# Designing a minibinder for a DUF3310 protein

The binder covers a mostly helical surface of a DUF3310 domain-containing protein from unclassified Mesorhizobium. Tyrosines, prolines and glutamines lie there among acidic and basic side chains.

Target sequence: MTSKQESKWTAFAAKVAAHIRDYVIPQYGDEGEEPAQEYDARDCVEQSKRYLARFGKSQRPGEEHRDLLKAAHWIQKAFDRLPEKRNG

Starting binder, 91 residues: DDYRRFIRVLFRLLRGEATADDLAELDREEERVVAAATTDEERADIRSIFDALRNATSRRQLVNAIQSALIVAGFDDLSDEFYRALRELAQ

Modelled complex:
């Protein structure tokens, strides 16, 4: 049986995926064409931090949810762009 | 309006066409965004972004600074046309 926490994560991940499909790809392009294609993991972490810092400051409806979805997407990019090996 | 003037400045920066008036507008926008910040860490980040807008030495650095400035200024959701243009120029 899937735990309640896993179920909540799965529902959230679906919202991030929808945000990517419906907003990010049309706006910025997919991998290979986006302006951020060559950002490293640190660049991506910094973008996520900027969305978190502005969280709760907008007057427009839904901005808080969108900021969290954007931050999460930048975290996923950062995770994927970390070096897989620490070869010193 | 302030939004459109700022976007125009960023576009001219990206094209290497920014004027002295554009740089003055950049200074005004930096002050607006800093004034809205709530922590010293946030203010320092904003200053770093705007310094990068003025001092970028590569297209990659400039694209990163522009994208970051739009986020902290709260304009990243408002200009689909500018983001498409930014994507094209970054290729």
């Amino acid at each position: 049986m899937t735990s309640k926490q896993e179920s909540k994560w799965t529902a959230f991940a679906a919202k991030v995926a929808a945000h990517i499909r419906d907003y990010v790809i049309p706006q910025y392009g997919d991998e290979g064409e986006e302006p951020a294609q060559e950002y490293d993991a640190r660049d991506c972490v910094e973008q996520s931090k900027r969305y978190l810092a502005r969280f709760g400051k907008s007057q427009r409806p839904g901005e808080e949810h969108r900021d969290l979805l954007k931050a999460a997407h930048w975290i996923q990019k950062a995770f994927d762009r970390l070096p897989e090996k620490r070869n010193g | 309006d302030d939004y459109r003037r700022f976007i125009r400045v960023l576009f001219r920066l990206l094209r290497g066409e920014a004027t002295a008036d554009d740089l003055a507008e950049l200074d005004r926008e930096e002050e607006r965004v800093v004034a809205a910040a709530t922590t010293d860490e946030e203010r320092a980040d904003i200053r770093s972004i705007f310094d990068a807008l003025r001092n970028a030495t590569s297209r990659r650095q400039l694209v990163n600074a522009i994208q970051s400035a739009l986020i902290v200024a709260g304009f990243d959701d408002l200009s689909d046309e500018f983001y498409r243009a930014l994507r094209e120029l970054a290729q």

All structures and binding effects here are computed, not measured. Each mutant is built on the best design so far, called the reference, and compared with it. Replacements are always in the binder.

## Asn64 to Ile and Gln67 to Val

Which direction does binding move with these two helix 4 replacements?

Prediction: Downward. Ile64 rests against target Tyr39 as the asparagine does, but Val67 gives up the glutamine's hydrogen bond and packing with that tyrosine and only grazes target Gln47. This loss is a plausible cause, though the two replacements cannot be judged separately.

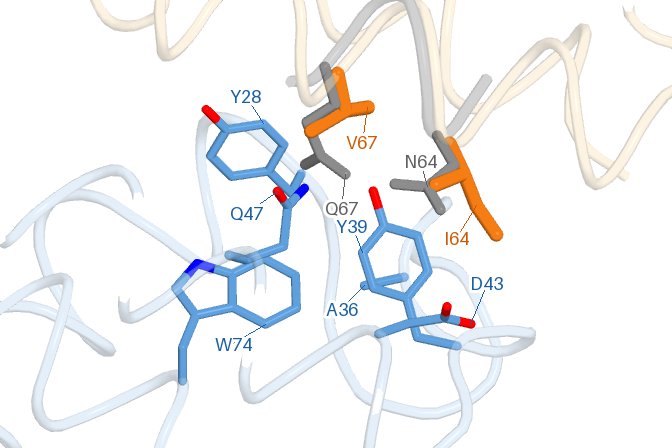
Asn64 to Ile and Gln67 to Val near target Tyr39 and Gln47, with old side chains gray, new ones orange and target residues blue. In every panel, a dashed line is a polar contact in that particular model; some don't hold up in repeat predictions, and the text doesn't count them.

## Glu41 to Gln

Does Glu41 to Gln weaken or strengthen the binder's grip?

Prediction: It weakens it. Glu41, in helix 3, only brushes target Lys49, yet the mutant cannot be placed reliably on the target. Attraction between the opposite charges may matter more than that marginal contact suggests.

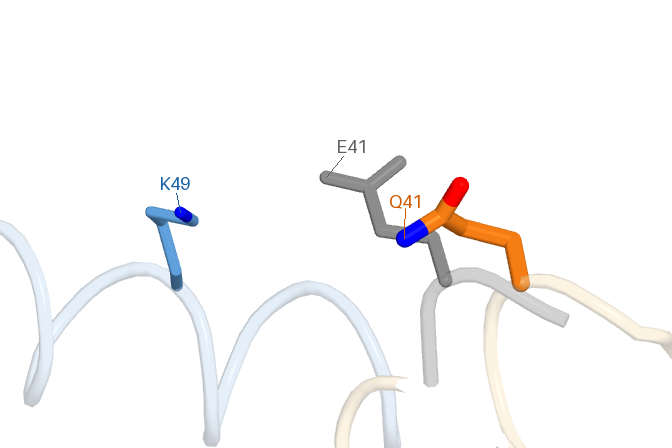
Glu41 to Gln beside target Lys49.

## Asn64 to Asp

How would Asn64 to Asp change engagement with the target?

Prediction: It weakens engagement. Packing against target Tyr39 gives way to a salt bridge with target Arg50, and the binder sits differently. The new charge may favor a placement that suits the rest of the interface less well.

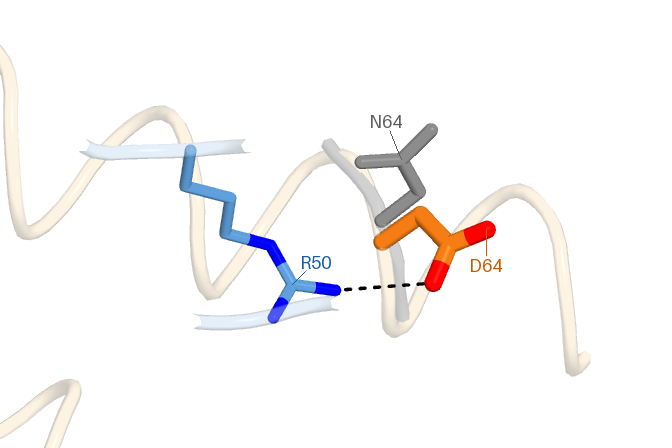
Asn64 to Asp near target Arg50, with the old binder laid onto the new pose.

## Arg87 to Phe

Is the Arg87 to Phe mutant expected to bind better or worse than the reference?

Prediction: Far worse. Arg87, in helix 5, makes only glancing contact with target Pro26 and Gln27, but with phenylalanine no dependable complex emerges. Those light contacts do not explain so large a drop, although the ring does lack arginine's charge and hydrogen bond donors.

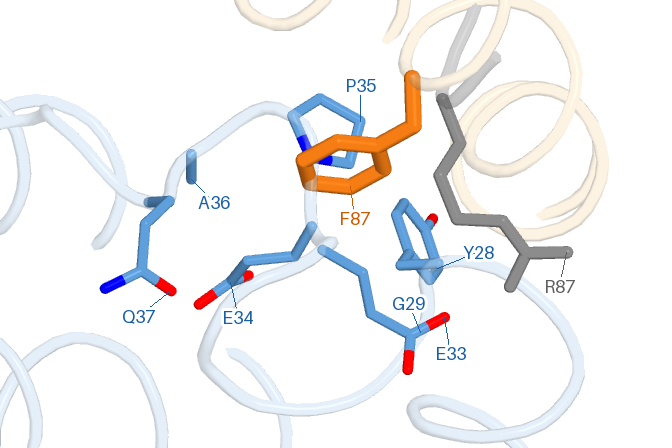
Arg87 to Phe near target Tyr28, Gly29, Glu33 and Pro35, with the mutant laid onto the earlier design's pose.

## Ile49 to Leu

Which way does binding move with Ile49 to Leu?

Prediction: Downward. Ile49, in helix 3, lies against target Arg50, which leucine scarcely reaches. Binder Val72 also loses its packing with that arginine. Despite new hydrogen bonds from binder Asn64, isoleucine's branching seems the better fit.

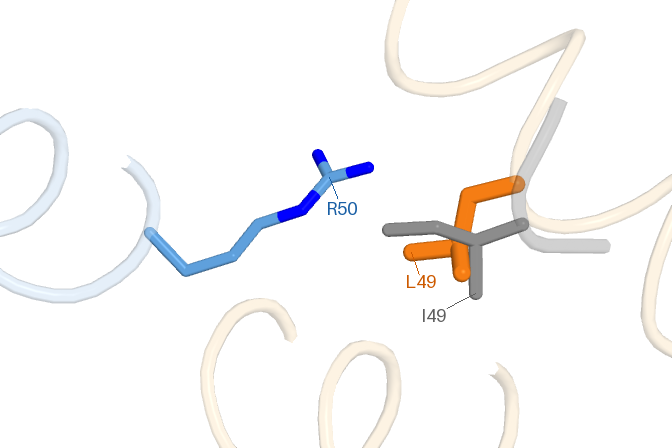
Ile49 to Leu beside target Arg50.

## Asn64 to Arg

Does Asn64 to Arg loosen or tighten the binder's hold on the target?

Prediction: It tightens it, and this mutant becomes the reference. Arginine keeps the packing against target Tyr39 and adds a salt bridge to target Asp43, while binder Glu42 gains contact with target Ala53. A long, positive side chain appears to serve both the ring and the nearby acid, which the short, negative aspartate cannot do.

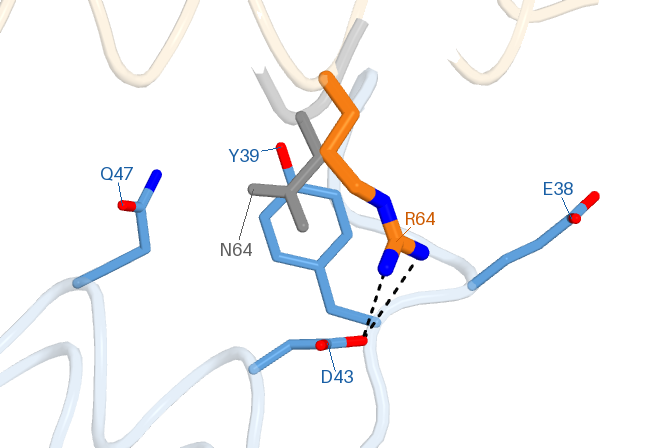
Asn64 to Arg among target Glu38, Tyr39, Asp43 and Gln47.

## Asp76 to Asn

What would Asp76 to Asn do to engagement?

Prediction: It leaves engagement about the same, so aspartate stays. In helix 5, Asp76 forms salt bridges with target Arg54 and Lys70, and both touches and hydrogen-bonds to target Tyr51. Asparagine instead makes hydrogen bonds to target Arg54 and Glu63. These, with added packing elsewhere, may offset the lost charge pairs.

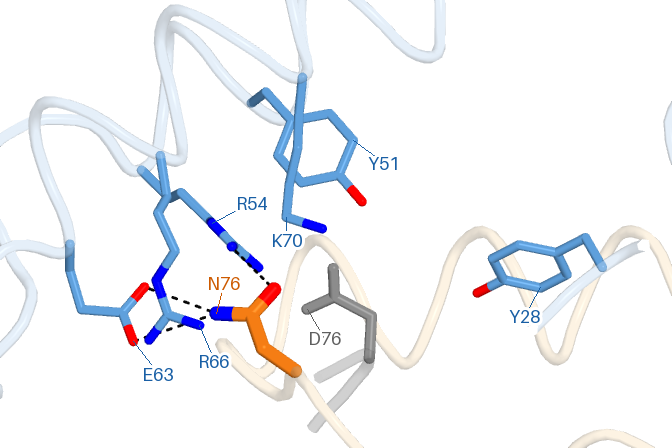
Asp76 to Asn near target Tyr51, Arg54, Glu63 and Lys70.

## Ile49 to Glu and Arg87 to His

Suppose you are considering ordering this double mutant. Does it bind better or worse than the reference?

Prediction: Much worse. In the reference, Ile49 leans on target Arg50, and Arg87 now lies against target Tyr28 and Pro35. The mutant finds no convincing placement, so there is no sign that Glu49 pairs with the target's arginine. Either replacement, or both, could be responsible.

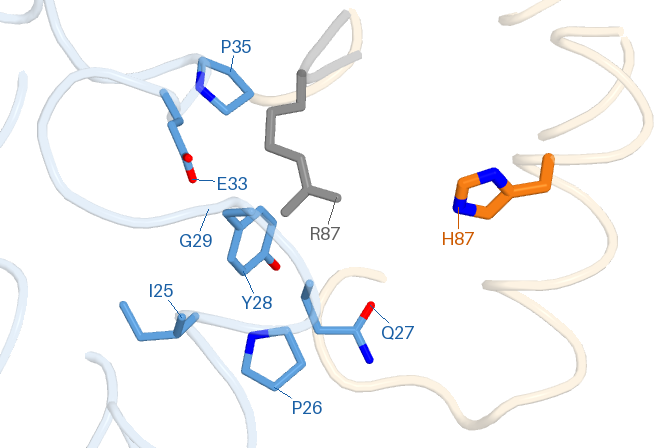
Arg87 to His near target Gln27, Tyr28 and Pro35, with the mutant laid onto the earlier design's pose.

## Ile71 to Leu

In which direction does Ile71 to Leu shift binding?

Prediction: Sharply downward. Both side chains sit in helix 4 against target Arg50 and Tyr51, and the backbone hydrogen bond to target Arg54 survives. The only loss is the packing of binder Asp76 with target Tyr51. The contacts hardly account for the size of the effect, though exact shape may matter here.

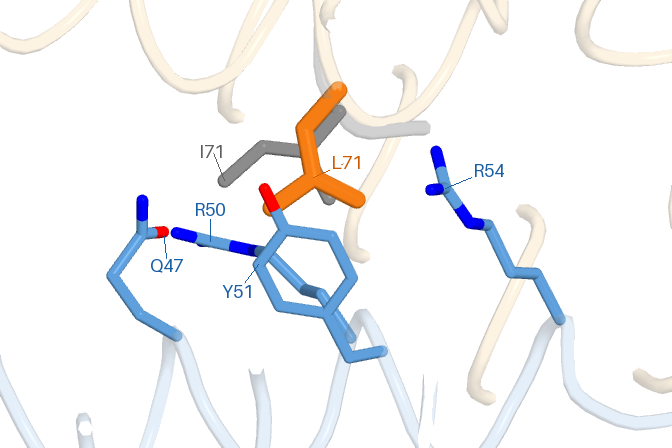
Ile71 to Leu beside target Gln47, Arg50, Tyr51 and Arg54.

## Gly74 to Asp

Is the grip stronger or weaker with Gly74 to Asp?

Prediction: Neither; it is essentially unchanged, and glycine is kept. This loop glycine only skims target Arg54 and Arg60. Aspartate forms salt bridges with both and a backbone hydrogen bond to the latter, but it also comes close to target Glu63. That repulsion, and lost packing between the binder's own Arg60 and target Glu38, may cancel the gains.

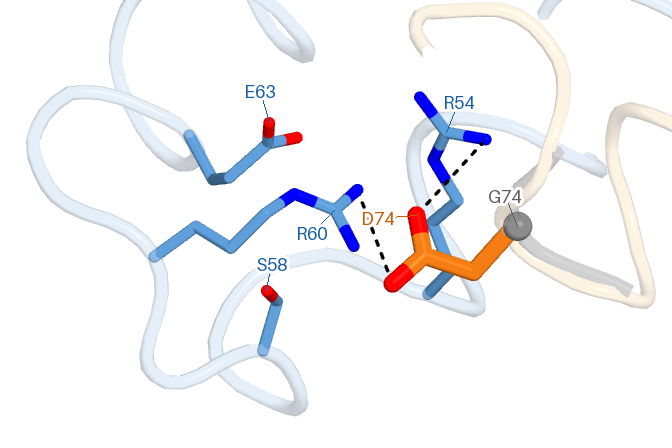
Gly74 to Asp near target Arg54, Ser58, Arg60 and Glu63.

## Tyr83 to His

How does engagement respond to Tyr83 to His?

Prediction: It stays about level, and the reference stands. Tyr83, in helix 5, rests on target Tyr28. Histidine keeps that contact and also meets target Gln27, while binder Arg87 gains a hydrogen bond to the backbone of target Tyr28. The smaller ring seems an adequate substitute with no clear advantage.

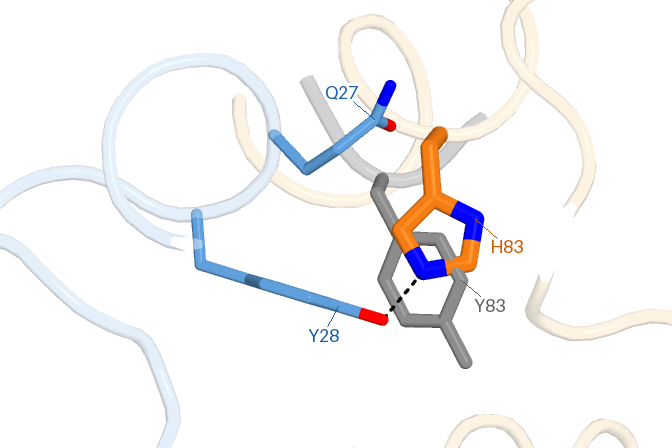
Tyr83 to His beside target Gln27 and Tyr28.

## Ala18 to Pro and Asp80 to Ala

Would a mutant with both replacements bind better or worse than the reference?

Prediction: Better, and both are carried forward alongside Arg64. Position 18 lies in a loop with no lasting target contact before or after. In helix 5, Ala80 packs against target Gln27 in place of the aspartate's hydrogen bond. Binder Asp76 gains a backbone hydrogen bond to that glutamine, and binder Tyr83 reaches target Pro35. Alanine may let the helix settle closer, and proline may stiffen its loop, but neither can be credited alone.

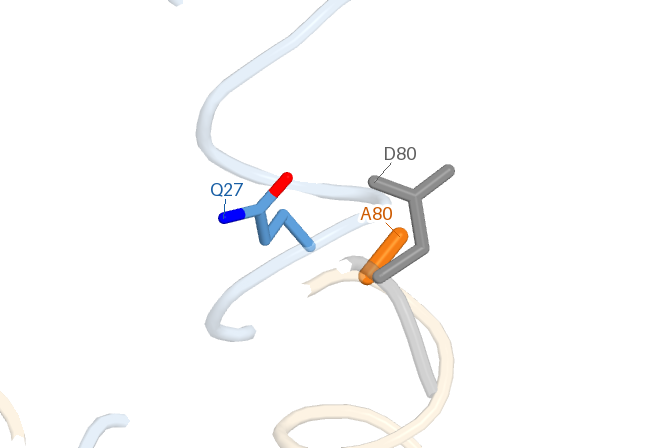
Asp80 to Ala beside target Gln27.

## Ser68 to Thr

Where does binding go with Ser68 to Thr?

Prediction: Downward. From helix 4, Ser68 makes hydrogen bonds to target Gln47 and Arg50. Threonine keeps the first and still touches the arginine, but no longer bonds to it. Binder Gln67, Ile71 and Asp76 each lose some packing too, suggesting that the extra methyl group crowds a closely fitted spot.

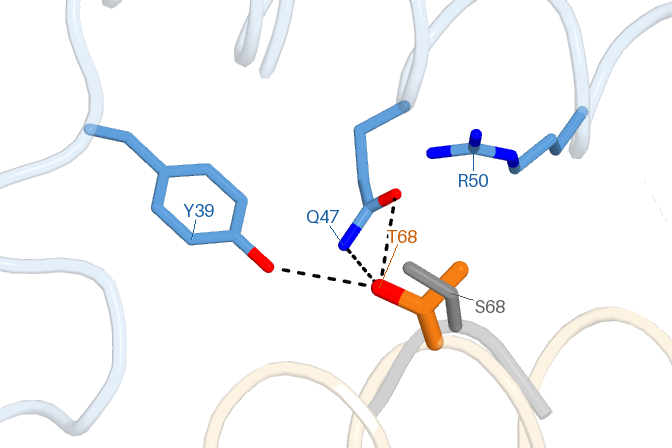
Ser68 to Thr near target Tyr39, Gln47 and Arg50.

## Tyr83 to Trp

Does Tyr83 to Trp weaken or strengthen the grip?

Prediction: It strengthens it, and Trp83 joins the reference. Tryptophan meets the same target residues as tyrosine: Gln27, Tyr28 and Pro35. Its broader ring system may cover them more fully. Elsewhere, binder Gln67 gains packing with target Trp74, while binder Ile71 and Arg87 give up packing with target Arg50 and Gly29, respectively.

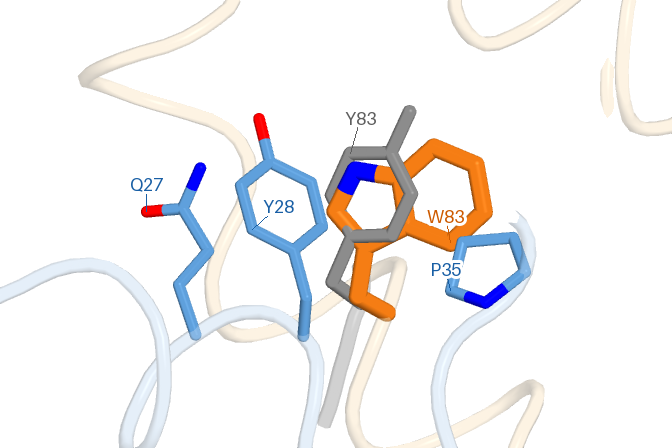
Tyr83 to Trp beside target Gln27, Tyr28 and Pro35.

## Arg87 to Glu

How would Arg87 to Glu alter engagement with the target?

Prediction: It weakens engagement greatly. In this reference, Arg87 lies on target Tyr28 and hydrogen-bonds to the backbone of target Gln27 and Tyr28. Glutamate holds no persistent contact. It cannot donate hydrogen bonds to backbone carbonyls, which probably contributes to the drop.

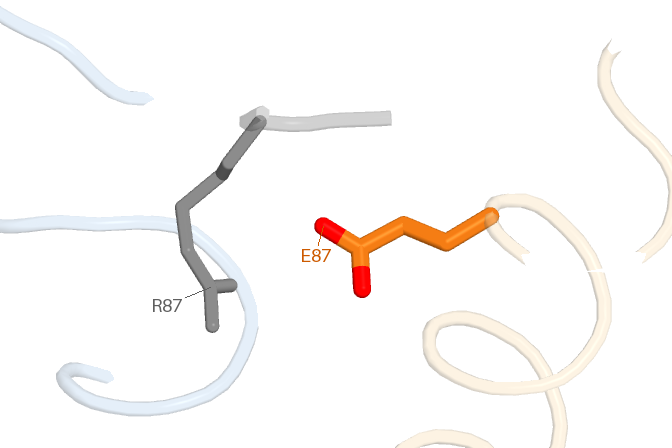
Arg87 to Glu, with the old binder laid onto the new pose and no target residue near enough to be drawn.

## Asp76 to Ala

If you ordered the Asp76 to Ala mutant, should you expect better or worse binding than the reference?

Prediction: Far worse. Alanine removes the carboxylate that links to target Tyr51, Arg54 and Lys70, and the binder's position becomes uncertain. Since asparagine is tolerated in an earlier reference, the need seems to be for a polar group that reaches the target, more than for the charge itself.

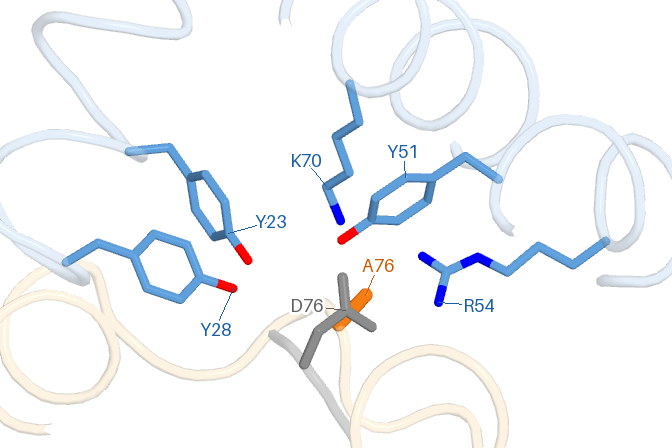
Asp76 to Ala near target Tyr51, Arg54 and Lys70, with the mutant laid onto the earlier design's pose.

## Gln67 to Phe

Which direction does binding move with Gln67 to Phe?

Prediction: Nowhere; it stays roughly flat, and glutamine remains. Gln67 hydrogen-bonds to target Tyr39 and lies against both it and target Trp74. Phenylalanine keeps the tryptophan contact but trades target Tyr39 for Tyr28 and Pro35, while binder Asp76 loses its hold on target Tyr51. The new nonpolar packing appears to balance those losses.

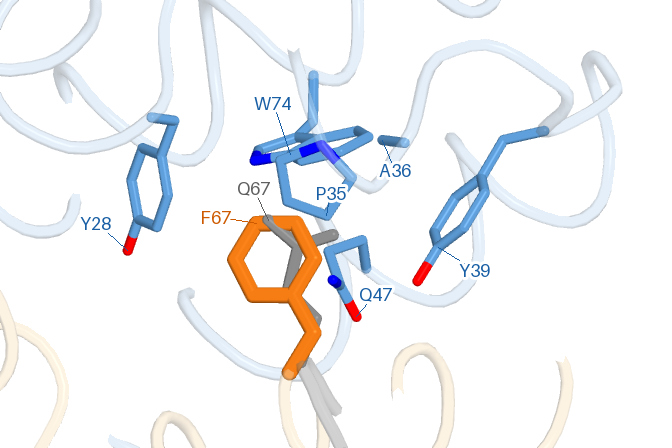
Gln67 to Phe among target Tyr28, Pro35, Tyr39 and Trp74.

## What this target wants from a binder

The best design is the Tyr83 to Trp mutant, which also carries Ala18 to Pro, Asn64 to Arg and Asp80 to Ala. It is predicted to bind far better than the starting binder, and its interface is modelled with confidence.

Final sequence: DDYRRFIRVLFRLLRGEPTADDLAELDREEERVVAAATTDEERADIRSIFDALRNATSRRQLVRAIQSALIVAGFDDLSAEFWRALRELAQ

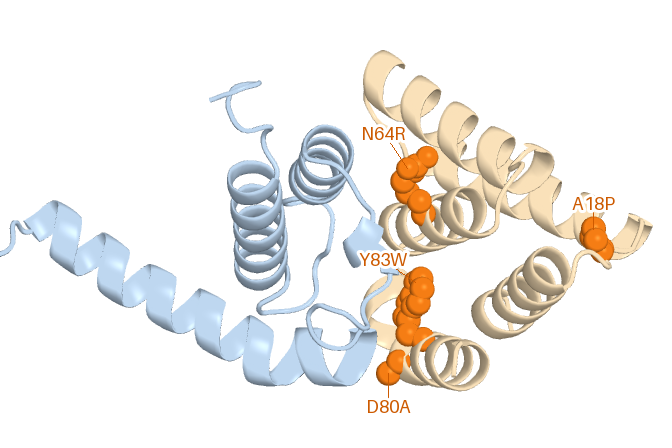
The final complex, with the target pale blue, the binder pale orange and the side chains that differ from the start as orange spheres.

Along binder helix 4, the predictions favor a long, positive side chain at position 64 for target Tyr39 and Asp43, a small serine at 68 for target Gln47 and Arg50, and isoleucine at 71 against target Tyr51. Position 67 accepts glutamine or phenylalanine. In helix 3, they favor keeping Ile49 against target Arg50 and Glu41 opposite target Lys49. Binder Glu42 and Asp45 also form salt bridges, though no mutant tests them.

Along helix 5, the predictions favor aspartate or asparagine at 76 near target Arg54, a broad aromatic ring at 83 over target Gln27, Tyr28 and Pro35, and arginine at 87 to bond with the target backbone. Binder Ala80 is supported only together with Pro18.

They argue against treating leucine as equivalent to isoleucine at binder positions 49 and 71, placing aspartate at 64, enlarging 68 to threonine, stripping the polar group from 76, or giving up Arg87. Extra salt bridges alone, as at 74, need not improve predicted binding.